Q: The target is a bacterial ParE-like toxin domain-containing protein: MKHFTSPEFWKLYRTLPHSVKDLADKNFSLLKNNPRHPSLHMKKAGRYWSVRVGLHYRAVAVEVLSGLLWFWIGSHEDYNKLMG

The starting binder is a nanobody: QVQLQESGGGLVMTGGSLRLSCAVSGRTSTIKRVAWFRQAPGKEREFVSGMSWDGADTYSADSVKDRFTISRDKTKNTVYLQMNSLKPEDTAVYYCAATPLNLKYLQYRPELYDYWGQGTQVTVSS

Co-folded model of the target and the binder:
């Protein structure tokens, strides 16, 4: 499974608190080494995948031909608005 | 589980108008946003105009925002694109697309649309 990030993901990432950025970096490392790690809480809904970033944040990807494109990261509240 | 079918394309002279229609059927309750995209030969598919399924907001690309209007007839589950003041550079295949995502700043990305029609050709001659 290949992982890609979009420019929009990085724009959202840059707005996060420093501690949340550190957790996001850790979780991308876990995705590469052990994608089944329980702390990721990786979920699938249709073409969309999400992982937890600490207690209050999530990152979201969409299935593309070559793997997963991570396009979004934000608070749990904003995640609920995005995923409806 | 959602099907989209475009119609209304054709040949039109510069300065003319066309209205495209997109019939939407199937599990429409899953849809949050709909949009029109277009693709000219040798170019990437680009966002044209989109709206929330409930009609609360619309957004159009800068190149078309004063000439094209997206709308929806809720009773018929039909989405429209009214195209006025057409130019040769508007020549493209136009696609209707739908997404379950409540997009706010990402509505221009085709990867985030789950359902697509087959497209309808619009040709604008000089």
């Amino acid at each position: 499974m290949k992982h890609f990030t979009s420019p929009e993901f990085w724009k959202l990432y840059r707005t996060l608190p420093h501690s949340v950025k550190d957790l996001a970096d850790k979780n991308f490392s876990l995705l590469k080494n052990n994608p089944r790690h329980p702390s990721l809480h990786m979920k699938k809904a249709g073409r969309y995948w999400s992982v937890r970033v600490g207690l209050h944040y999530r990152a979201v990807a969409v299935e593309v031909l070559s793997g997963l494109l991570w396009f979004w990261i934000g608070s749990h509240e904003d995640y609920n608005k995005l995923m409806g | 589980q959602v099907q989209l079918q475009e119609s209304g394309g054709g040949l039109v002279m510069t300065g003319g108008s066309l209205r495209l229609s997109c019939a939407v059927s199937g599990r429409t309750s899953t849809i949050k946003r709909v949009a029109w995209f277009r693709q000219a030969p040798g170019k990437e598919r680009e966002f044209v105009s989109g709206m929330s399924w409930d009609g609360a907001d619309t957004y159009s690309a800068d190149s078309v925002k004063d000439r094209f209007t997206i709308s929806r007839d809720k009773t018929k589950n039909t989405v429209y694109l009214q195209m006025n003041s057409l130019k040769p550079e508007d020549t493209a295949v136009y696609y209707c697309a739908a997404t379950p995502l409540n997009l706010k700043y990402l509505q221009y990305r085709p990867e985030l649309y789950d359902y697509w029609g087959q497209g309808t050709q619009v040709t604008v001659s000089s």

Where do they meet?

A: All structures and binding effects here come from computation, not experiment. Numbering runs sequentially along each chain, without an antibody scheme.

The nanobody uses its CDR3 loop. Its Leu101, Leu106 and Leu112 gather around target Phe71, in a hydrophobic patch that includes strand residues Tyr48 and Val62 and helical Leu82 and Met83. Among the polar contacts, binder Tyr108 and Arg109 engage target Glu8, binder Asp114 pairs with target Arg47, and binder Asn102 hydrogen-bonds to the target's backbone.

Q: Does Tyr108His in the binder hurt or help binding?

A: It is predicted to help, and this mutant becomes the best design so far. Both rings lie against target Glu8 and hydrogen-bond to it, while binder Arg109 loses its packing there. The smaller histidine may fit better beside the glutamate, but the contacts show no clear reason.

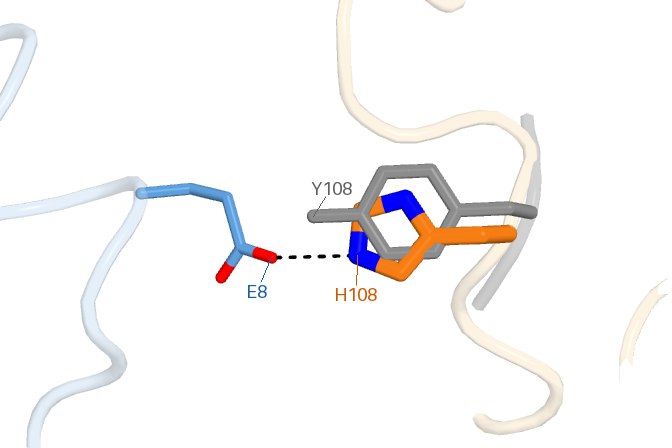
Tyr108His beside target Glu8, with the old side chain gray, the new one orange and the target blue. Each close-up shows one of several predicted models, with close polar atoms joined by dashes; some don't hold up in repeat predictions, and the text doesn't count them.

Q: Is Thr99Ala + Pro100Leu + Asn102Gln + Tyr113Arg a worse binder than the best design so far?

A: Yes, it is predicted to bind far worse. Binder positions 99 and 100 stop grazing target Tyr48, and Gln102 keeps its backbone bond to target Leu82 but no longer rests against it. A new backbone hydrogen bond from Arg113 to target Arg47 apparently cannot compensate. No single mutation can be blamed.

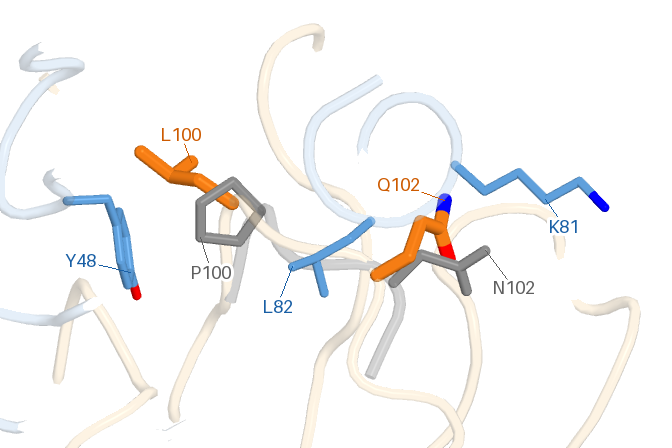
Asn102Gln and Pro100Leu with target Tyr48, Lys81 and Leu82.

Q: Would Leu103Val bind more weakly or more strongly?

A: More weakly, the prediction says. Either CDR3 side chain only brushes target Leu82, and binder Lys32 even gains a hydrogen bond to the backbone of target Gly84. The contacts leave the drop unexplained, though a beta-branched valine might alter the loop's shape.

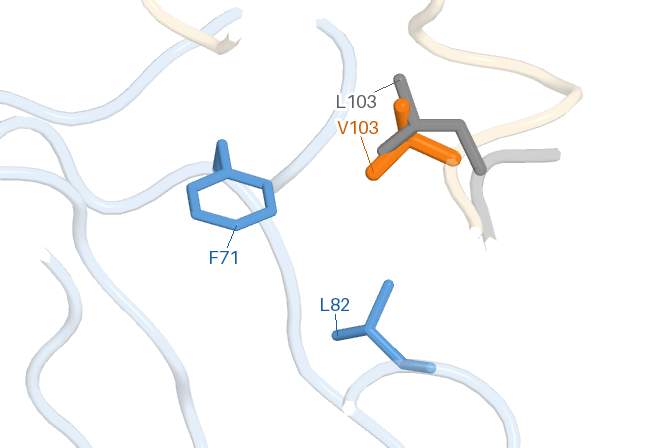
Leu103Val with target Phe71 and Leu82.

Q: Does Leu101Pro bring stronger binding?

A: No, predicted binding weakens sharply. Leu101 nestles against target Tyr48, Phe71 and Met83, and with proline the nanobody has no reliable placement. Proline lacks leucine's reach and restricts the backbone, either of which could matter.

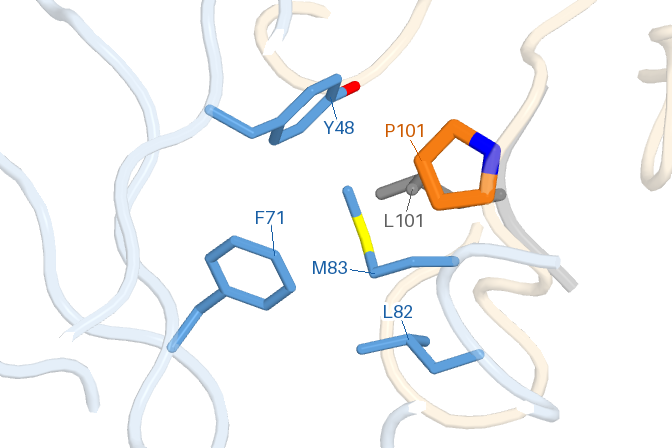
Leu101Pro with target Tyr48, Phe71, Leu82 and Met83.

Q: Can I order Thr99Phe + Asn102Asp + His108Tyr + Asp114Leu without worrying about losing binding?

A: No, binding is expected to drop steeply, and no dependable complex emerges. Leucine cannot reproduce Asp114's salt bridge to target Arg47 or its hydrogen bond to target Tyr48, and Asp102 would put a negative charge near target backbone carbonyls. Both are plausible causes, but neither is isolated.

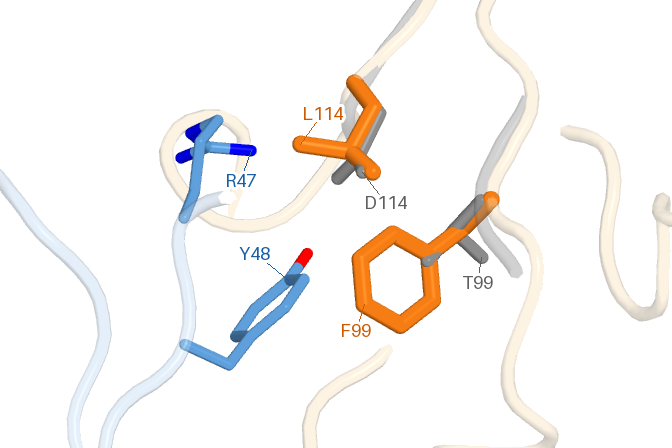
Asp114Leu and Thr99Phe laid onto the earlier design's pose, with target Arg47 and Tyr48.

Q: Is Gly55Glu + Pro100Val expected to keep, gain or lose binding?

A: It is expected to gain, and both mutations join His108 in the best design so far. Position 55, in CDR2, makes no lasting contact either way, and Val100 grazes target Tyr48 as proline did. Binder Tyr113 gains a backbone hydrogen bond to target Arg47. Removing proline may let CDR3 settle better, although the credit cannot be divided.

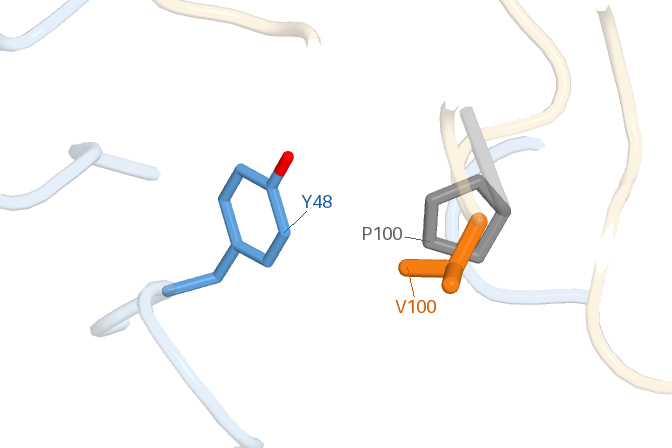
Pro100Val with target Tyr48.

Q: Does Asn102Thr + Asp114Ser hurt or help?

A: It hurts badly in the prediction, leaving the binding arrangement uncertain. Asn102 hydrogen-bonds to the backbone of target Lys81 and Leu82, while Asp114 holds target Arg47 and Tyr48. Threonine lacks the side-chain amide and serine the charge, so two polar anchors may weaken together.

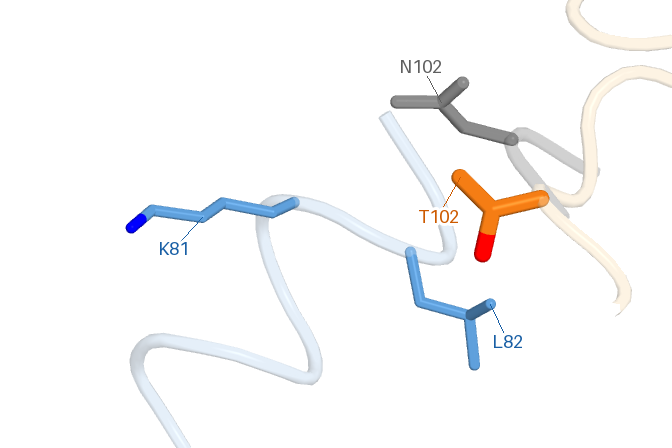
Asn102Thr with target Lys81 and Leu82.

Q: Is the binder worse after Leu101Thr + Leu112Gln?

A: Yes, it is modelled as far worse, with no convincing fit. Both leucines press on target Phe71, and Leu112 also on target Val62. More polar replacements probably cover that greasy surface poorly.

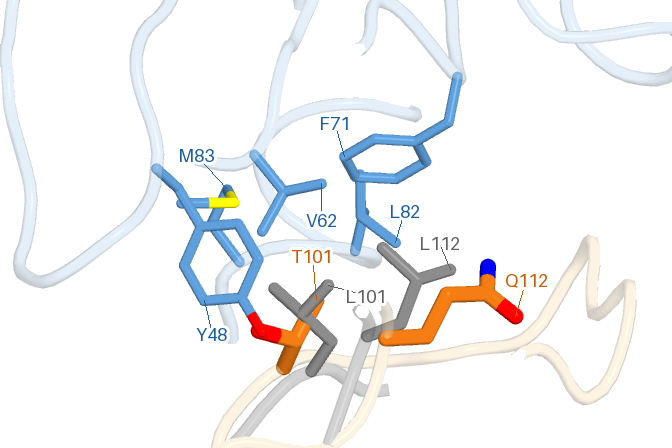
Leu112Gln and Leu101Thr laid onto the earlier design's pose, with target Tyr48, Val62, Phe71, Leu82 and Met83.

Q: Would Asn102Tyr bind more weakly than the best design so far, or more strongly?

A: Much more weakly, by prediction. Tyrosine retains the backbone bond and packing with target Leu82 but loses the hydrogen bond to the backbone of target Lys81. Asparagine's short amide seems to suit this helix end better than a long aromatic side chain.

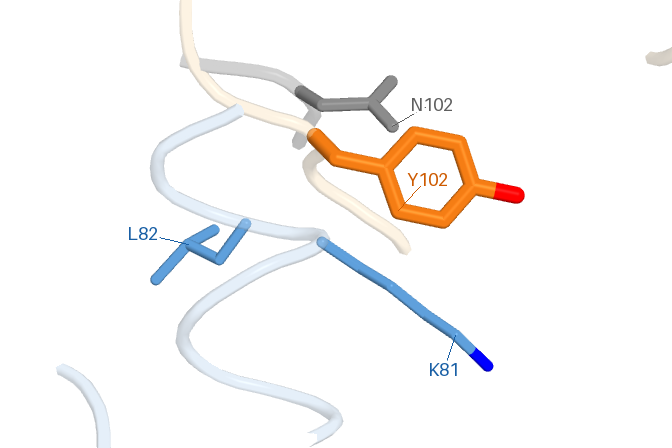
Asn102Tyr with target Lys81 and Leu82.

Q: Does Val100Pro + Arg109Asp strengthen binding?

A: No, computed binding falls a long way. Arg109's salt bridge to target Glu8 disappears, and aspartate, which that glutamate should repel, only skims target Leu69. Binder His108 and Asn102 also lose hydrogen bonds to target Glu8 and Lys81, respectively. The charge reversal is a likely cause, though the returning proline may contribute.

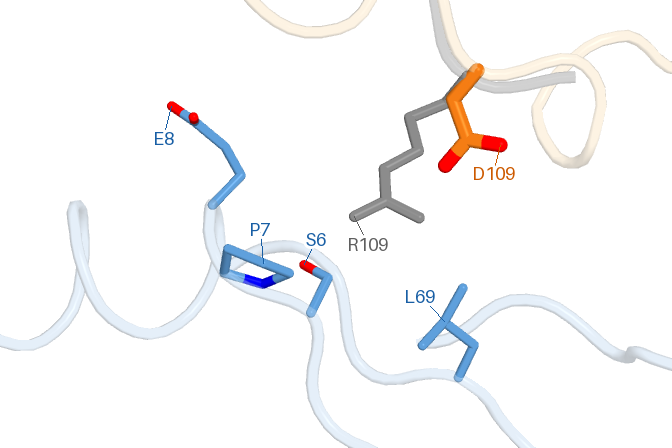
Arg109Asp with target Ser6, Pro7, Glu8 and Leu69.

Q: Can I order Lys32Arg + Arg33Tyr + Ala56Arg + Pro110Lys without risking binding?

A: On the prediction, yes: binding should improve, and all four are carried forward. In CDR1, Arg32 brushes target Gly84 as lysine did. Its neighbour 33, CDR2 position 56 and CDR3 position 110 have no persistent target contact before or after. Binder Arg109 regains packing against target Glu8, so the benefit may be indirect, through loop shape.

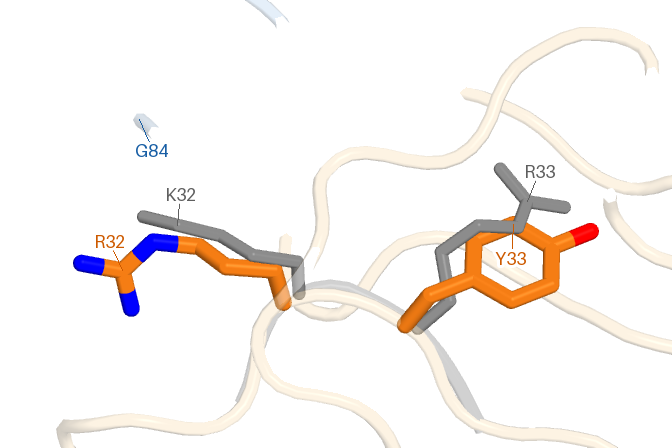
Lys32Arg and Arg33Tyr with target Gly84.

Q: Should Leu101Asn + Tyr113Phe keep, gain or lose binding?

A: It is expected to lose a great deal, and the complex cannot be modelled reliably. Asparagine brings a polar amide to the hydrophobic patch that Leu101 covers. Tyr113 bonds to target Arg47 through backbone, which phenylalanine could also do, so position 101 is the likelier cause.

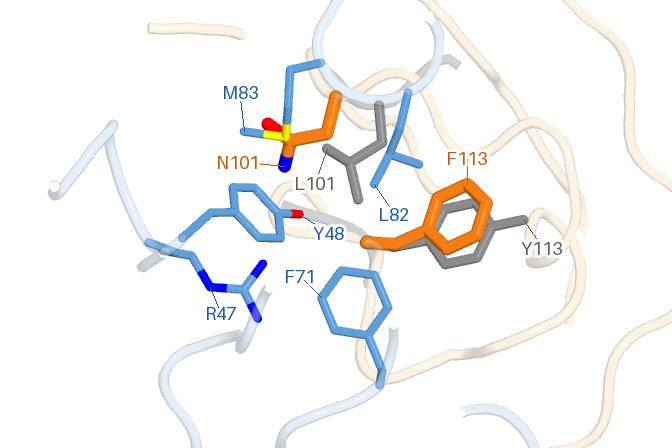
Leu101Asn and Tyr113Phe laid onto the earlier design's pose, with target Arg47, Tyr48, Phe71, Leu82 and Met83.

Q: Does Arg32Lys + Glu55Gly + Arg56Ala + His108Tyr hurt or help?

A: It hurts predicted binding. All four restore starting residues. Tyr108 contacts target Glu8 just as histidine does, but Lys32 drifts from target Gly84 and binder Val100 loses the packing it now has against target Tyr48. This fits the earlier preference for His108 without isolating it.

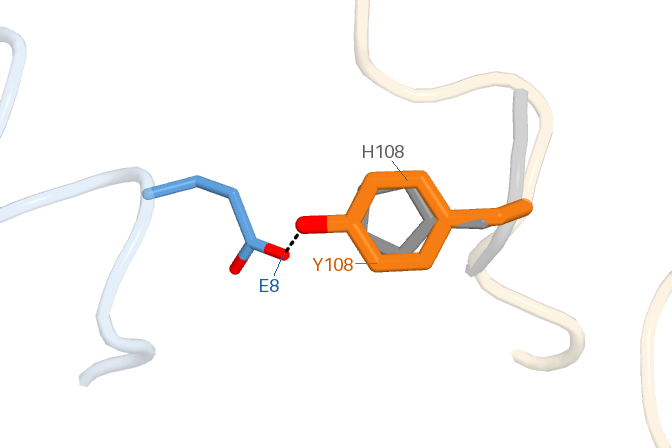
His108Tyr with target Glu8.

Q: Is Leu101Ala + Asp114Tyr a worse binder than the best design so far?

A: Yes, far worse as computed, with no settled position on the target. Alanine is probably too short to span target Tyr48, Phe71 and Met83, and tyrosine cannot form the salt bridge to target Arg47.

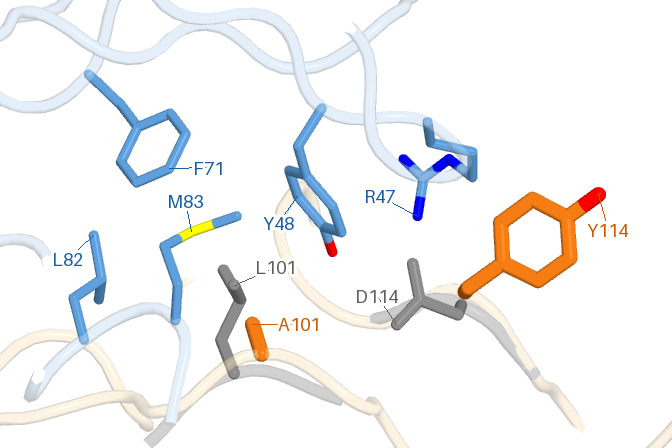
Asp114Tyr and Leu101Ala laid onto the earlier design's pose, with target Arg47, Tyr48, Phe71, Leu82 and Met83.

Q: Would Thr99Val + Val100Pro + His108Tyr + Arg109Tyr be weaker or stronger?

A: Much weaker, according to the prediction. Binder positions 99 and 100 keep their contacts with target Tyr48. However, Tyr108 leaves target Glu8, and Tyr109 leans on it without a salt bridge. Depriving that carboxylate of both polar partners plausibly accounts for much of the loss.

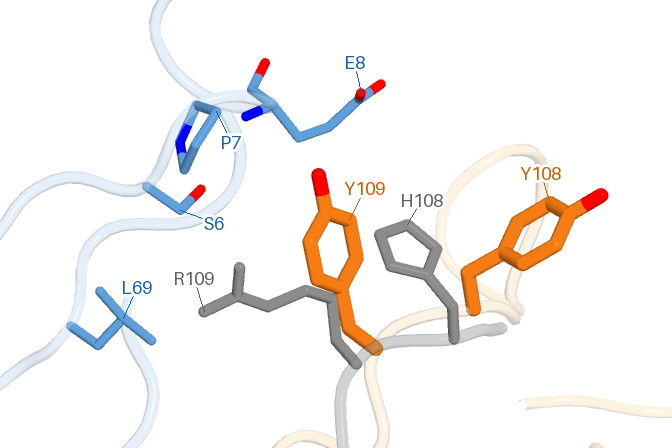
Arg109Tyr and His108Tyr with target Ser6, Pro7, Glu8 and Leu69.

Q: Does Leu101Met give stronger binding?

A: No, modelled binding weakens greatly. Methionine still reaches target Tyr48, Phe71 and Met83 and adds Leu82, but binder Val100 and Asn102 lose their packing against target Tyr48 and Leu82, respectively. Hydrophobicity alone seems insufficient: leucine's branched shape may also let its neighbours sit closely.

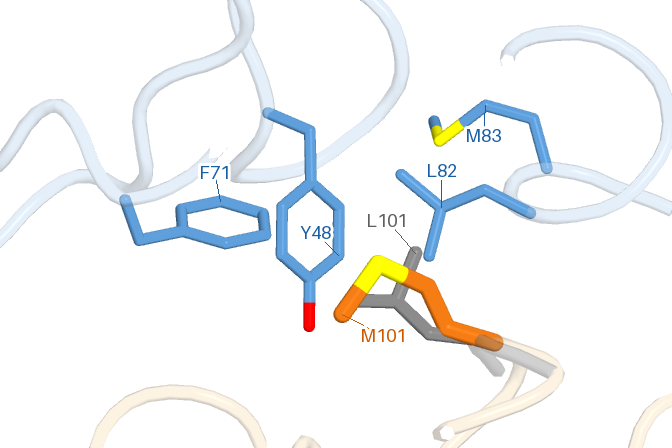
Leu101Met with target Tyr48, Phe71, Leu82 and Met83.

Q: Can I order Leu112Phe without fear of losing binding?

A: No, a large drop is predicted, and the nanobody's placement becomes uncertain. Leu112 tucks against target Val62 and Phe71 while making a backbone hydrogen bond to target Tyr48. A rigid ring may be too bulky there.

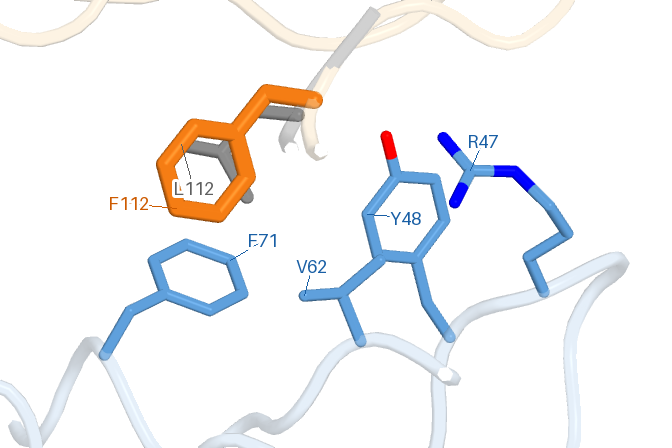
Leu112Phe with target Arg47, Tyr48, Val62 and Phe71.

Q: Is Leu112His likely to keep, gain or lose binding?

A: It is predicted to lose heavily, again without a trustworthy complex. Histidine is flat like phenylalanine and also polar, so it probably matches target Val62 and Phe71 poorly in both shape and chemistry.

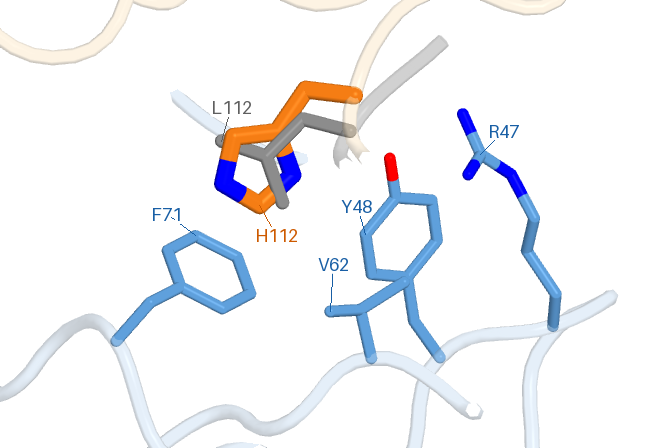
Leu112His with target Arg47, Tyr48, Val62 and Phe71.

Q: Does Tyr33Phe + Asp54Asn + Thr99Ser + Val100Thr hurt or help?

A: Neither: predicted binding is about the same, so the best design so far stays. Binder positions 33 and 54 remain without stable contacts, and Ser99 grazes target Tyr48 as before. Thr100 sits more loosely on that tyrosine and brushes target Met83, while Leu101 gains packing against target Leu82. These peripheral positions appear to tolerate conservative changes.

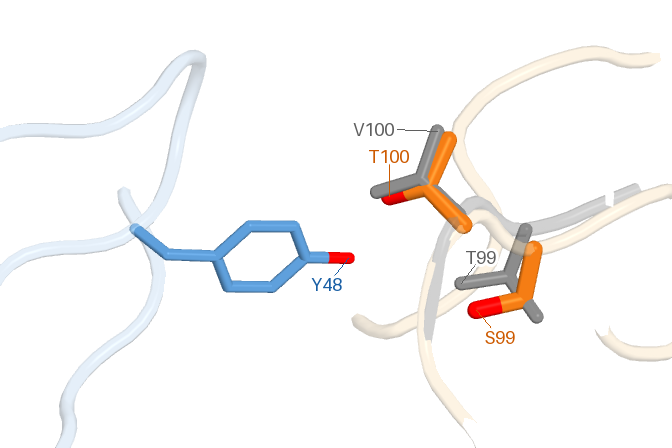
Val100Thr and Thr99Ser with target Tyr48.

Q: Which design is best overall?

A: The one with Lys32Arg + Arg33Tyr + Gly55Glu + Ala56Arg + Pro100Val + Tyr108His + Pro110Lys. It is predicted to bind far better than the starting nanobody, with a confidently modelled interface.

Its sequence is: QVQLQESGGGLVMTGGSLRLSCAVSGRTSTIRYVAWFRQAPGKEREFVSGMSWDERDTYSADSVKDRFTISRDKTKNTVYLQMNSLKPEDTAVYYCAATVLNLKYLQHRKELYDYWGQGTQVTVSS

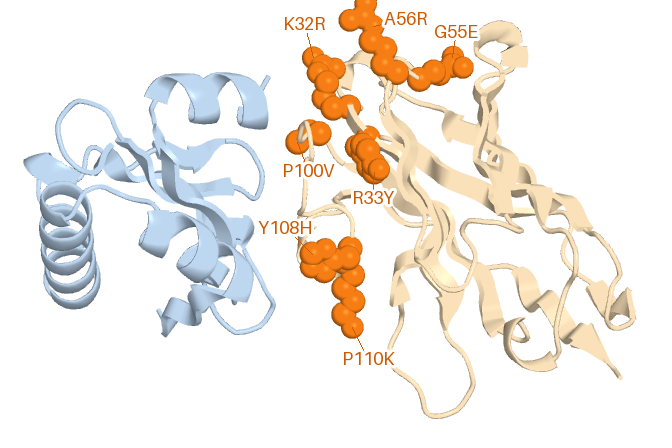
The final complex, with the target pale blue, the binder pale orange and side chains that differ from the start as orange spheres.

Q: What does this target want from a binder?

A: The predictions favor a CDR3 that covers the patch around target Phe71 with leucines. Binder positions 101 and 112 accept none of the replacements tried, even hydrophobic ones; Leu106 shares the patch but is untested. Around them, the favored residues are Asn102 for the backbone of target Lys81 and Leu82, and His108 and positively charged Arg109 for target Glu8. Acidic Asp114 suits target Arg47 and Tyr48, although it and Arg109 are only changed alongside other mutations.

Predicted gains come from histidine at 108 and from grouped changes outside the core, which include replacing the prolines at 100 and 110. The predictions argue against reshaping the core leucines, shortening Leu103 to valine, replacing Asn102 or removing either salt bridge.